Target: DUF2249 domain-containing protein from Pseudomonadota.

Target sequence: MHTPGSDPAGHRAAPGGAGKRWTEADGIHIDVRGLPAPEPLVAILELVGSIRDATPVIAHLDRDPTMLYPELAELGWSAEPIDGAPGEVRLRLAPAS

Starting nanobody, numbered sequentially along its chain: QLQLVESGGGLVQPGGSLRLSCEASGFTISDFDSGWYRQAPGKQRELVAYIFRTGNPAWADSVKGRFTISRDNAKNTVYLQMNSLRPEDTAIYYCAKNGRPDDSAPKIQWGKGTPVTVSS

In silico complex, binder last:
Amino acid sequence: MHTPGSDPAGHRAAPGGAGKRWTEADGIHIDVRGLPAPEPLVAILELVGSIRDATPVIAHLDRDPTMLYPELAELGWSAEPIDGAPGEVRLRLAPAS
Amino acid sequence: QLQLVESGGGLVQPGGSLRLSCEASGFTISDFDSGWYRQAPGKQRELVAYIFRTGNPAWADSVKGRFTISRDNAKNTVYLQMNSLRPEDTAIYYCAKNGRPDDSAPKIQWGKGTPVTVSS
């Protein structure tokens, strides 16, 4: 259901598609800090669910997303904490081996 | 074609209850995450309650303890039970499924919306 001649569906404000996204060499980044629950989880899982080629996702969060991990596992993905800014929780998400 | 059809909205007094239904057709709702969103006049659409494909729910703080989201897979339907309604819950309520831009099916599917008015 993409509108011809307009943004791809990924540019529209999708339901729960909040957060800023950008791409770096280490993967697709999504920053959900400042978003009210449950938007961070939904935005991260929407992005992860759209990836077909094992590209990692780097998630930037305000706190440890304990509810994310079971839903991520259902998609066949795992999470690894990595260093972030002070007060930031940063996770590298990738398909589980 | 893929559709989501909301029903159950209406006019209700403060403190009252409504149950919204979202019937999916053209796809199996339990294969996707889905959720209820609302848009009040002059405001942006906001996520109210969400149900993951696992069946686990999540919800906005503003409705926690008052709203319950559930799914009946046999009926291909997602429900929003709204209790202890307040005037600030007045909005058009929309059902949606998880959007995935590179899926061959539509990435995001919105229903038409069902209006809810909480007023004396």

All structures and binding effects described here were predicted by computation, not measured.

## Round 1: Tyr50 and Phe52

In the binder's CDR2, Tyr50 to Lys was combined with Phe52 to Met. Tyr50 had rested on target Val42, and Phe52 on target Leu41, Leu45 and Glu71. Computed binding went down sharply. The variant could not be placed reliably, suggesting that this largely hydrophobic helical surface needed one or both rings.

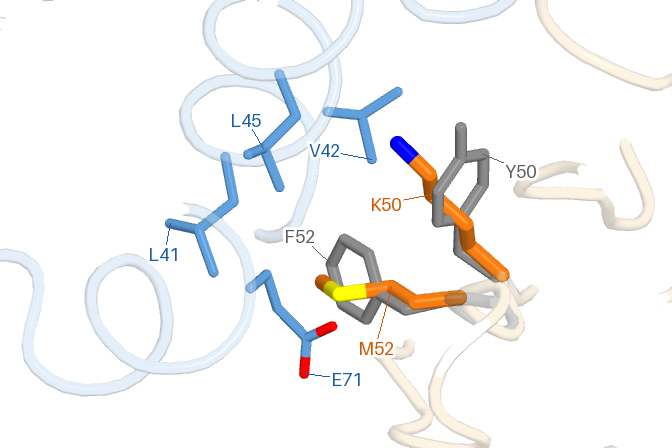
Tyr50 to Lys and Phe52 to Met on the earlier pose, with old side chains gray, new ones orange, and target Leu41, Val42, Leu45 and Glu71 blue. Dashes in these pictures mark polar contacts in a single prediction; a bond that most other predictions lack is treated as absent in the text.

## Round 2: Pro106

Pro106 to Gly changed a CDR3 residue with no stable target contact. The substitution was predicted to be tolerated, without a gain, and was not kept. The pose shifted, but glycine found no lasting partner either.

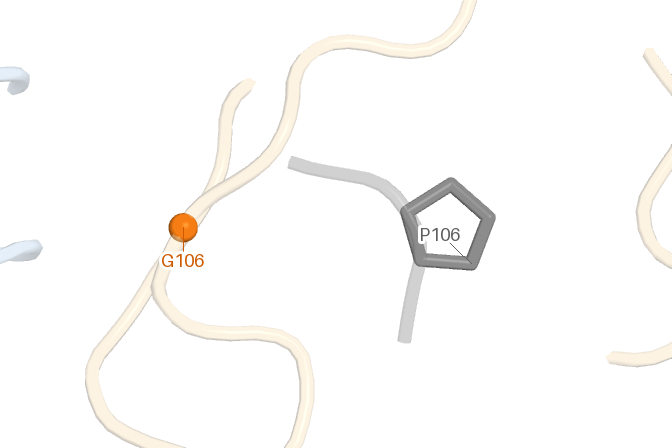
Pro106 to Gly, with the old binder overlaid on the new pose.

## Round 3: Thr54

Thr54 to Pro replaced a CDR2 residue that hydrogen-bonded to target Glu71 and lay against both it and Glu74. A large predicted loss followed, and no dependable pose emerged. Proline has neither a hydroxyl nor a backbone NH to offer a carboxylate, and it may also have distorted the loop.

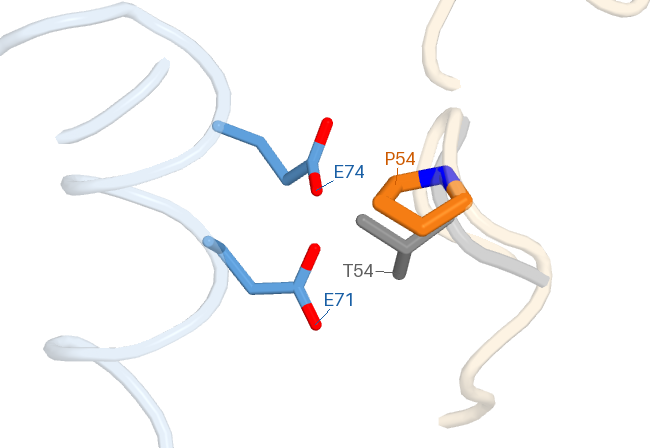
Thr54 to Pro on the earlier pose, beside target Glu71 and Glu74.

## Round 4: Arg53 and Asn98

Arg53 to His in CDR2 accompanied Asn98 to Ser in CDR3. Arg53 had grazed target Leu75, while Asn98 sat against target Glu46. Computed binding fell steeply, leaving the pose uncertain. Less positive charge near an acidic helix or a shorter reach toward Glu46 could have been responsible.

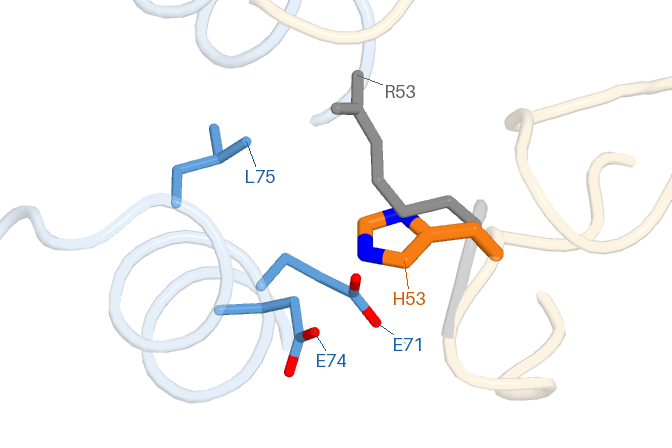
Arg53 to His, with target Glu71, Glu74 and Leu75.

## Round 5: Gly99

Gly99 to Lys added a side chain where CDR3 had only brushed target Glu46. Computed binding went up, and the variant replaced the starting nanobody as the working design. The pose shifted, yet Lys99 made no persistent target contact, so any benefit was probably indirect, perhaps through loop shape or overall charge.

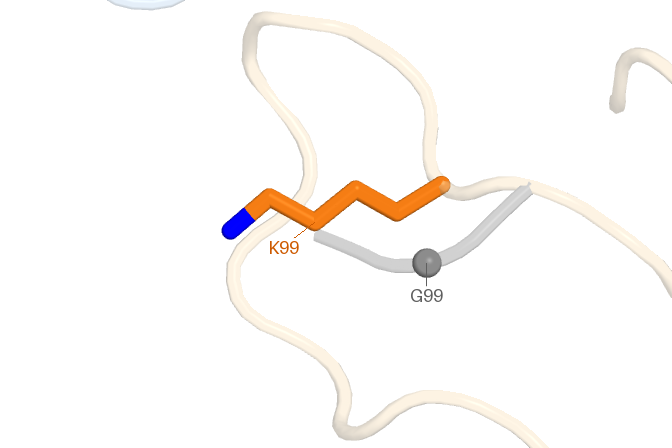
Gly99 to Lys, with the old binder overlaid on the new pose.

## Round 6: Asp102

Asp102 to Tyr altered a CDR3 residue in marginal contact with target Arg52. The predicted gain was large, and Tyr102 joined Lys99 in the working design. The tyrosine lay against target Gly49, their backbones hydrogen-bonded, and another hydrogen bond involving backbone linked it to Arg52. Binder Pro101 gave up its own contact with Gly49. The aromatic residue probably seated the loop closely enough for main-chain pairing, helped by glycine's lack of a side chain.

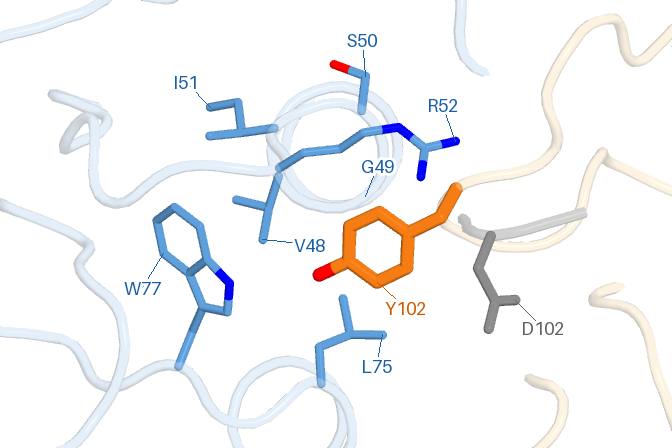
Asp102 to Tyr, with target residues including Gly49, Ile51, Arg52 and Trp77.

## Round 7: Asn56

Asn56 to Tyr replaced a CDR2 hydrogen-bond partner of target Glu71. It was predicted to be severely damaging, and the binder had no well-defined placement. A small amide apparently suited the distance to the carboxylate better than a long, rigid phenol.

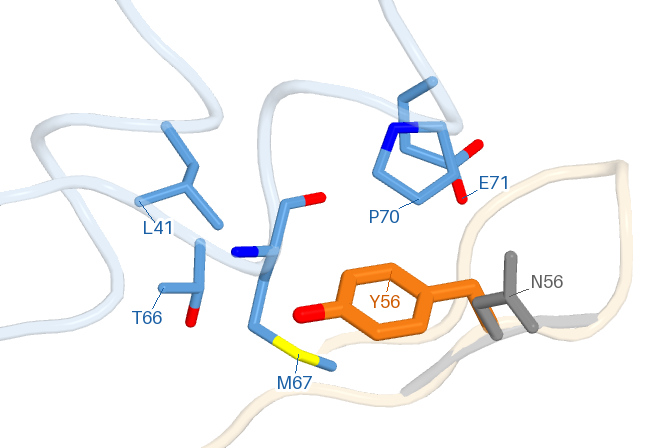
Asn56 to Tyr on the earlier pose, near target Leu41, Met67 and Glu71.

## Round 8: Asn98 and Tyr102

Asn98 to Leu was paired with Tyr102 to Asp. In the working design, Asn98 lightly touched target Pro15 and Val42, and Tyr102 bonded to target Gly49 and Arg52. Computed binding went far down. In a shifted pose, Leu98 met Pro15, Asp102 only skimmed Gly49 and Arg52, and binder Leu47 traded target Glu39 for Pro15. Undoing round 6 plausibly contributed, though the leucine's share could not be separated.

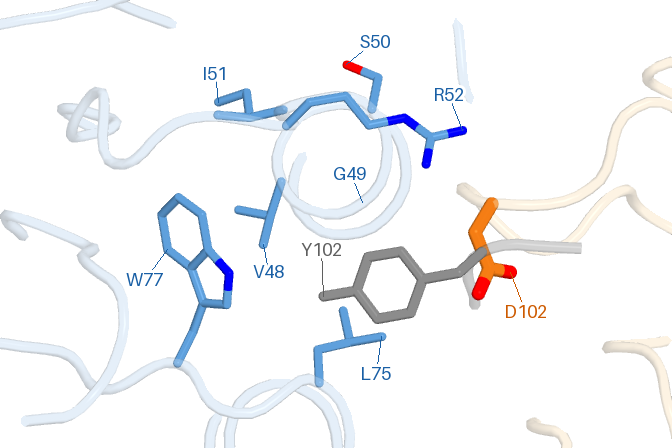
Tyr102 to Asp, with target residues including Gly49 and Arg52.

## Round 9: Tyr50

Tyr50 to Ser shortened the CDR2 side chain lying on target Val42. The result was a large predicted loss, with no reliable pose. Serine retained a hydroxyl, so the ring's cover of the hydrophobic valine was probably what mattered, consistent with round 1.

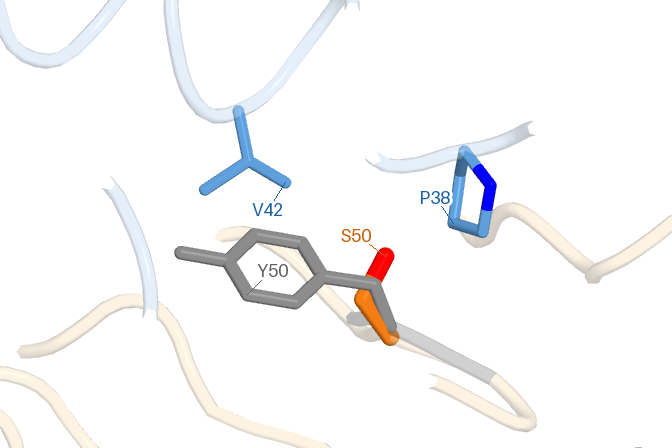
Tyr50 to Ser on the earlier pose, beside target Pro38 and Val42.

## Round 10: Tyr102

Tyr102 to Lys changed the binder residue bonded to target Gly49 and Arg52. Computed binding dropped heavily. Lys102 lay against Arg52, a like charge, without either hydrogen bond. Binder Arg53 and Arg100 gained salt bridges to target Glu74 and Glu71, respectively, but binder Asp61 lost its bridge to target Arg63 and binder Pro101 left target Leu75. The new ion pairs apparently could not replace a closely seated CDR3.

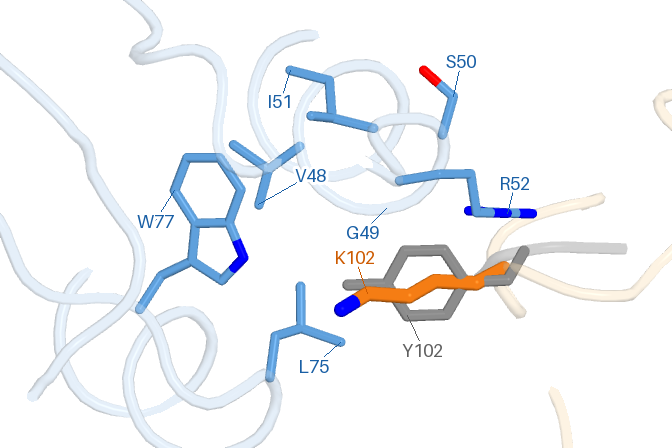
Tyr102 to Lys, with target residues including Gly49, Arg52 and Leu75.

## Round 11: Arg53

Arg53 to Ser replaced a CDR2 residue that only just reached target Glu74 and Leu75. The substitution was predicted to be highly damaging. Ser53 had no stable contact, and binder Tyr102 lost its backbone bond to target Gly49. Arginine may have supplied favorable charge near the acidic helix while supporting CDR3.

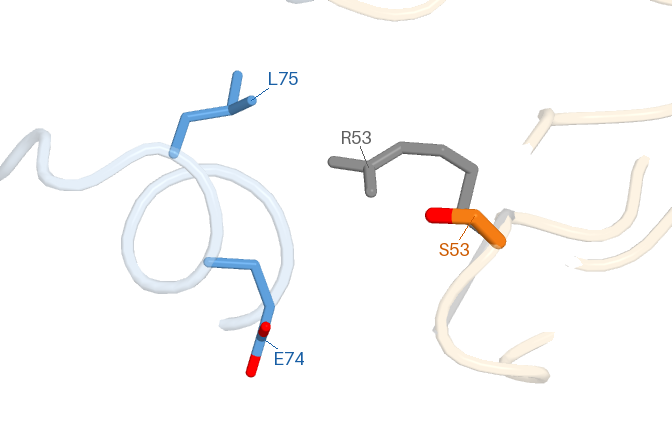
Arg53 to Ser, with target Glu74 and Leu75.

## Round 12: Ala58

Ala58 to Leu enlarged a CDR2 side chain resting on target Pro38. Computed binding went down markedly. Leu58 kept Pro38 and also reached target Leu41 and Met67, but the salt bridge from binder Asp61 to target Arg63 disappeared. Despite the added hydrophobic contact, the bulk may have wedged this edge of the interface apart.

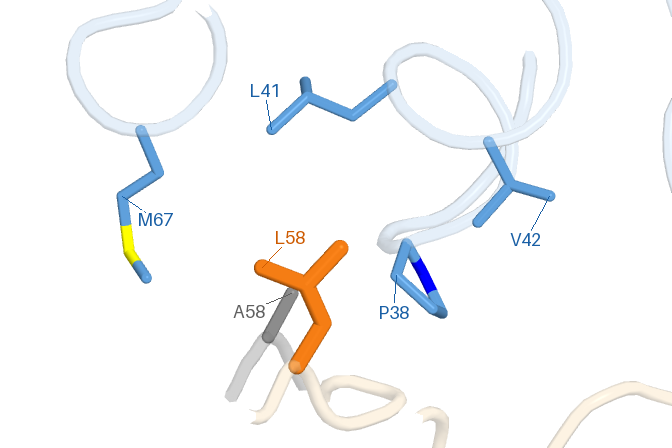
Ala58 to Leu, with target Pro38, Leu41, Val42 and Met67.

## Round 13: Pro101

Pro101 to Ile changed the CDR3 residue sitting against target Leu75. The predicted loss was large. Ile101 merely grazed target Gly49, and binder Asp61 parted from target Arg63, although binder Arg53 gained a salt bridge to target Glu74 and binder Arg100 bridged to both Glu71 and Glu74. Proline's constrained backbone probably held a turn that isoleucine could not.

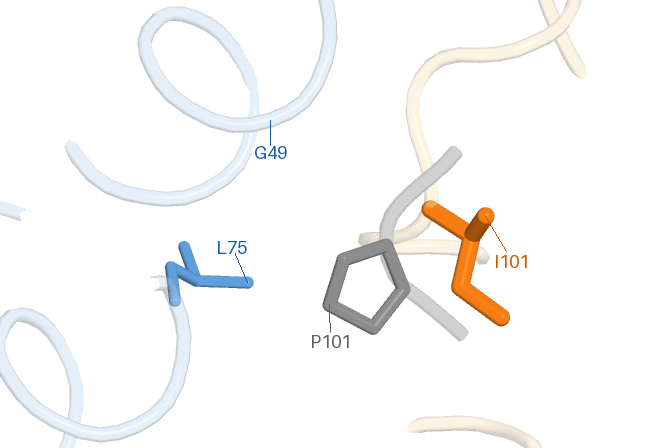
Pro101 to Ile, with target Gly49 and Leu75.

## Round 14: Trp59 and Pro106

Trp59 to Tyr in CDR2 came with Pro106 to Gly in CDR3. Trp59 had leaned on target Met67, whereas Pro106 had no lasting contact. The pair was predicted to be advantageous, and both entered the working design. Tyr59 only brushed target Ala37 and Pro38, and Gly106 remained unengaged, but binder Tyr102 gained a hydrogen bond to the backbone of target Leu75. The benefit may have come from a subtle reseating. Gly106 had been neutral alone, but in an earlier background, so neither substitution could take sole credit.

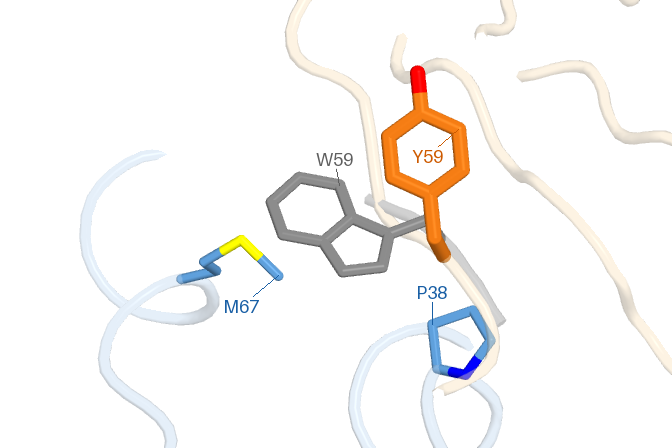
Trp59 to Tyr, with target Pro38 and Met67.

## Round 15: Lys99

Lys99 to Leu exchanged a CDR3 residue that had no persistent target partner. Computed binding fell sharply. Leu99 had none either, but the pose moved, and binder Tyr102 lost its backbone bond to target Gly49 and its close fit against Gly49 and Ile51. As in round 5, position 99 seemed to act by influencing how the loop was presented.

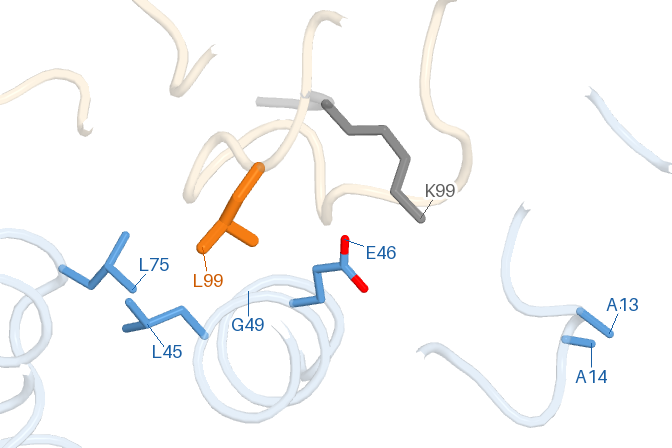
Lys99 to Leu, with target residues including Leu45, Glu46 and Gly49.

## Round 16: Tyr59 and Lys99

Tyr59 to Met was combined with Lys99 to Asn. Tyr59 had skimmed target Ala37 and Pro38, and Lys99 had no stable contact. A large predicted loss resulted. Met59 kept the same faint contacts, while binder Tyr102 lost its contact with target Ile51 and its hydrogen bonds to target Leu75 and Trp77. This fitted an indirect role for Lys99, although Met59 could also have contributed.

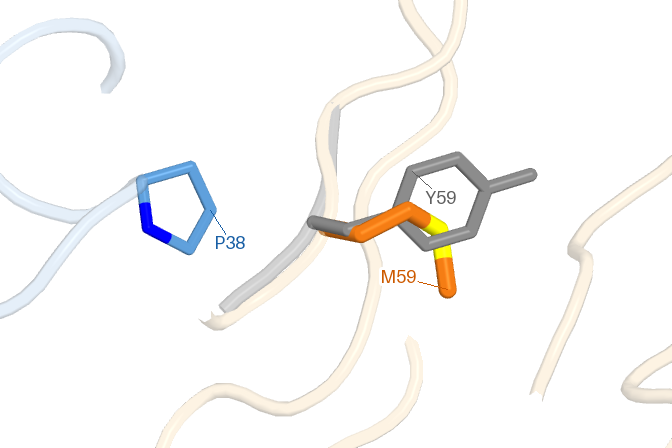
Tyr59 to Met, beside target Pro38.

## Round 17: Asn56

Asn56 to Tyr was tried in the updated working design, where the asparagine still hydrogen-bonded to target Glu71. Computed binding again went far down, with no trustworthy pose. The repeat suggested a local preference for the small polar residue.

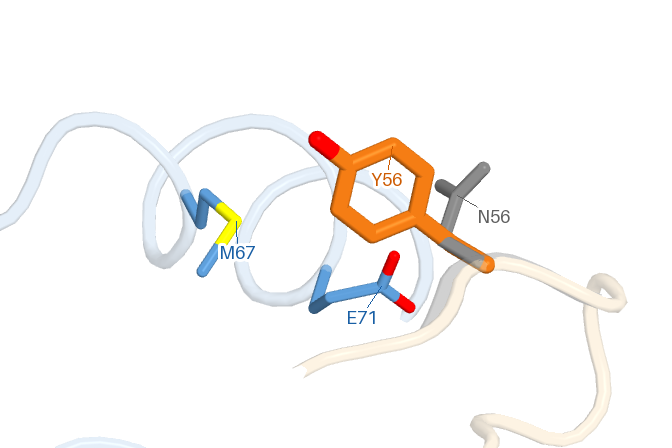
Asn56 to Tyr on the earlier pose, near target Met67 and Glu71.

## Round 18: Asn98 and Tyr102

Asn98 to Leu accompanied Tyr102 to Leu. Asn98 by now hydrogen-bonded to target Glu46, while Tyr102 lay on target Gly49 and Ile51 and bonded to Gly49, Leu75 and Trp77. The pair was predicted to be very damaging. The pose shifted, leaving Leu98 grazing target Val42 and Leu102 grazing Gly49, against which binder Pro101 settled. Leucine side chains cannot hydrogen-bond, a plausible cost at either site.

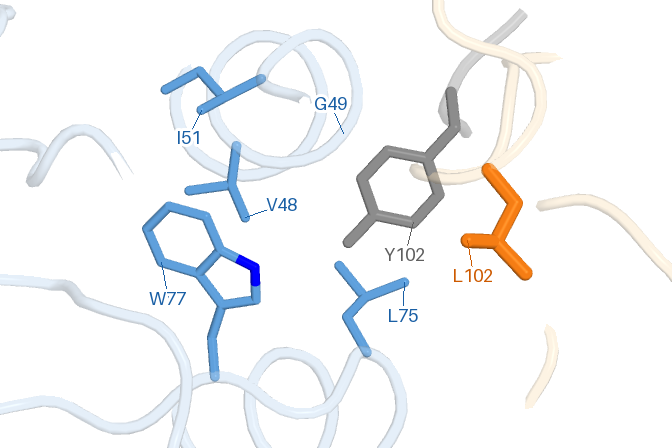
Tyr102 to Leu, with target residues including Gly49, Ile51, Leu75 and Trp77.

## Round 19: Thr54

Thr54 to Asn changed the CDR2 residue that bonded to target Glu71 and fitted against Glu71 and Glu74. Computed binding went down, though less steeply than with proline. Asn54 hydrogen-bonded to both glutamates but stayed snug only against Glu74. Threonine's compact, branched shape apparently counted for more than an added hydrogen bond.

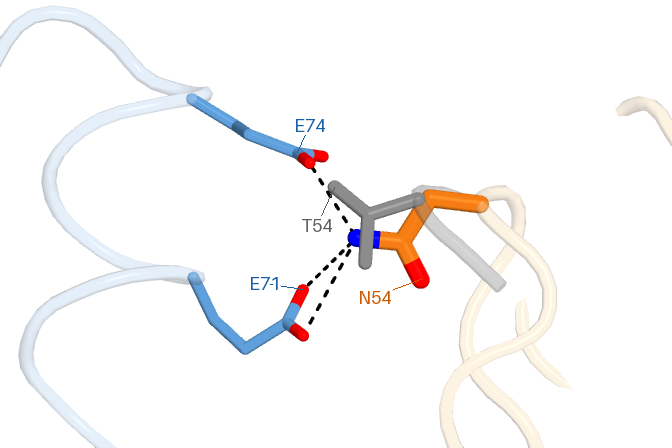
Thr54 to Asn, with target Glu71 and Glu74.

## Final design and target preferences

The working design from round 14 was the best overall, with a large predicted gain over the start and a confidently modelled interface. It carried Trp59 to Tyr, Gly99 to Lys, Asp102 to Tyr and Pro106 to Gly.

Final sequence: QLQLVESGGGLVQPGGSLRLSCEASGFTISDFDSGWYRQAPGKQRELVAYIFRTGNPAYADSVKGRFTISRDNAKNTVYLQMNSLRPEDTAIYYCAKNKRPYDSAGKIQWGKGTPVTVSS

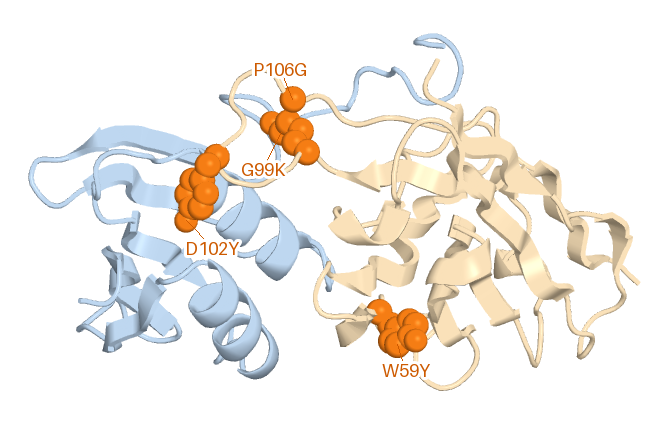
The final complex, with the target pale blue, the binder pale orange and side chains that differ from the start as orange spheres.

In CDR2, the predictions favored aromatic cover for the target's hydrophobic helix, with binder Tyr50 on Val42 and Phe52 on Leu45, although Phe52 was never varied alone. Target Glu71 was best served by compact hydrogen-bonding residues, binder Thr54 and Asn56, and target Pro38 by the small Ala58. Binder Arg53 and framework Asp61 supplied complementary charges for target Glu74 and Arg63, respectively.

In CDR3, they favored tyrosine at 102, combining a ring against target Gly49 and Ile51 with hydrogen bonds to Gly49, Leu75 and Trp77. Beside it, they preferred a rigid binder Pro101 on target Leu75, and lysine at 99 despite its lack of a direct partner. Binder Asn98 offered an amide to target Glu46, though it was only changed in paired substitutions.

The predictions argued against removing the rings at binder positions 50 and 102, adding bulk at 56 or 58, placing proline at 54, shortening Arg53, or exchanging Lys99 or Pro101 for branched hydrophobic residues. Extra salt bridges or hydrophobic contacts did not raise computed binding when they came at the expense of the existing fit.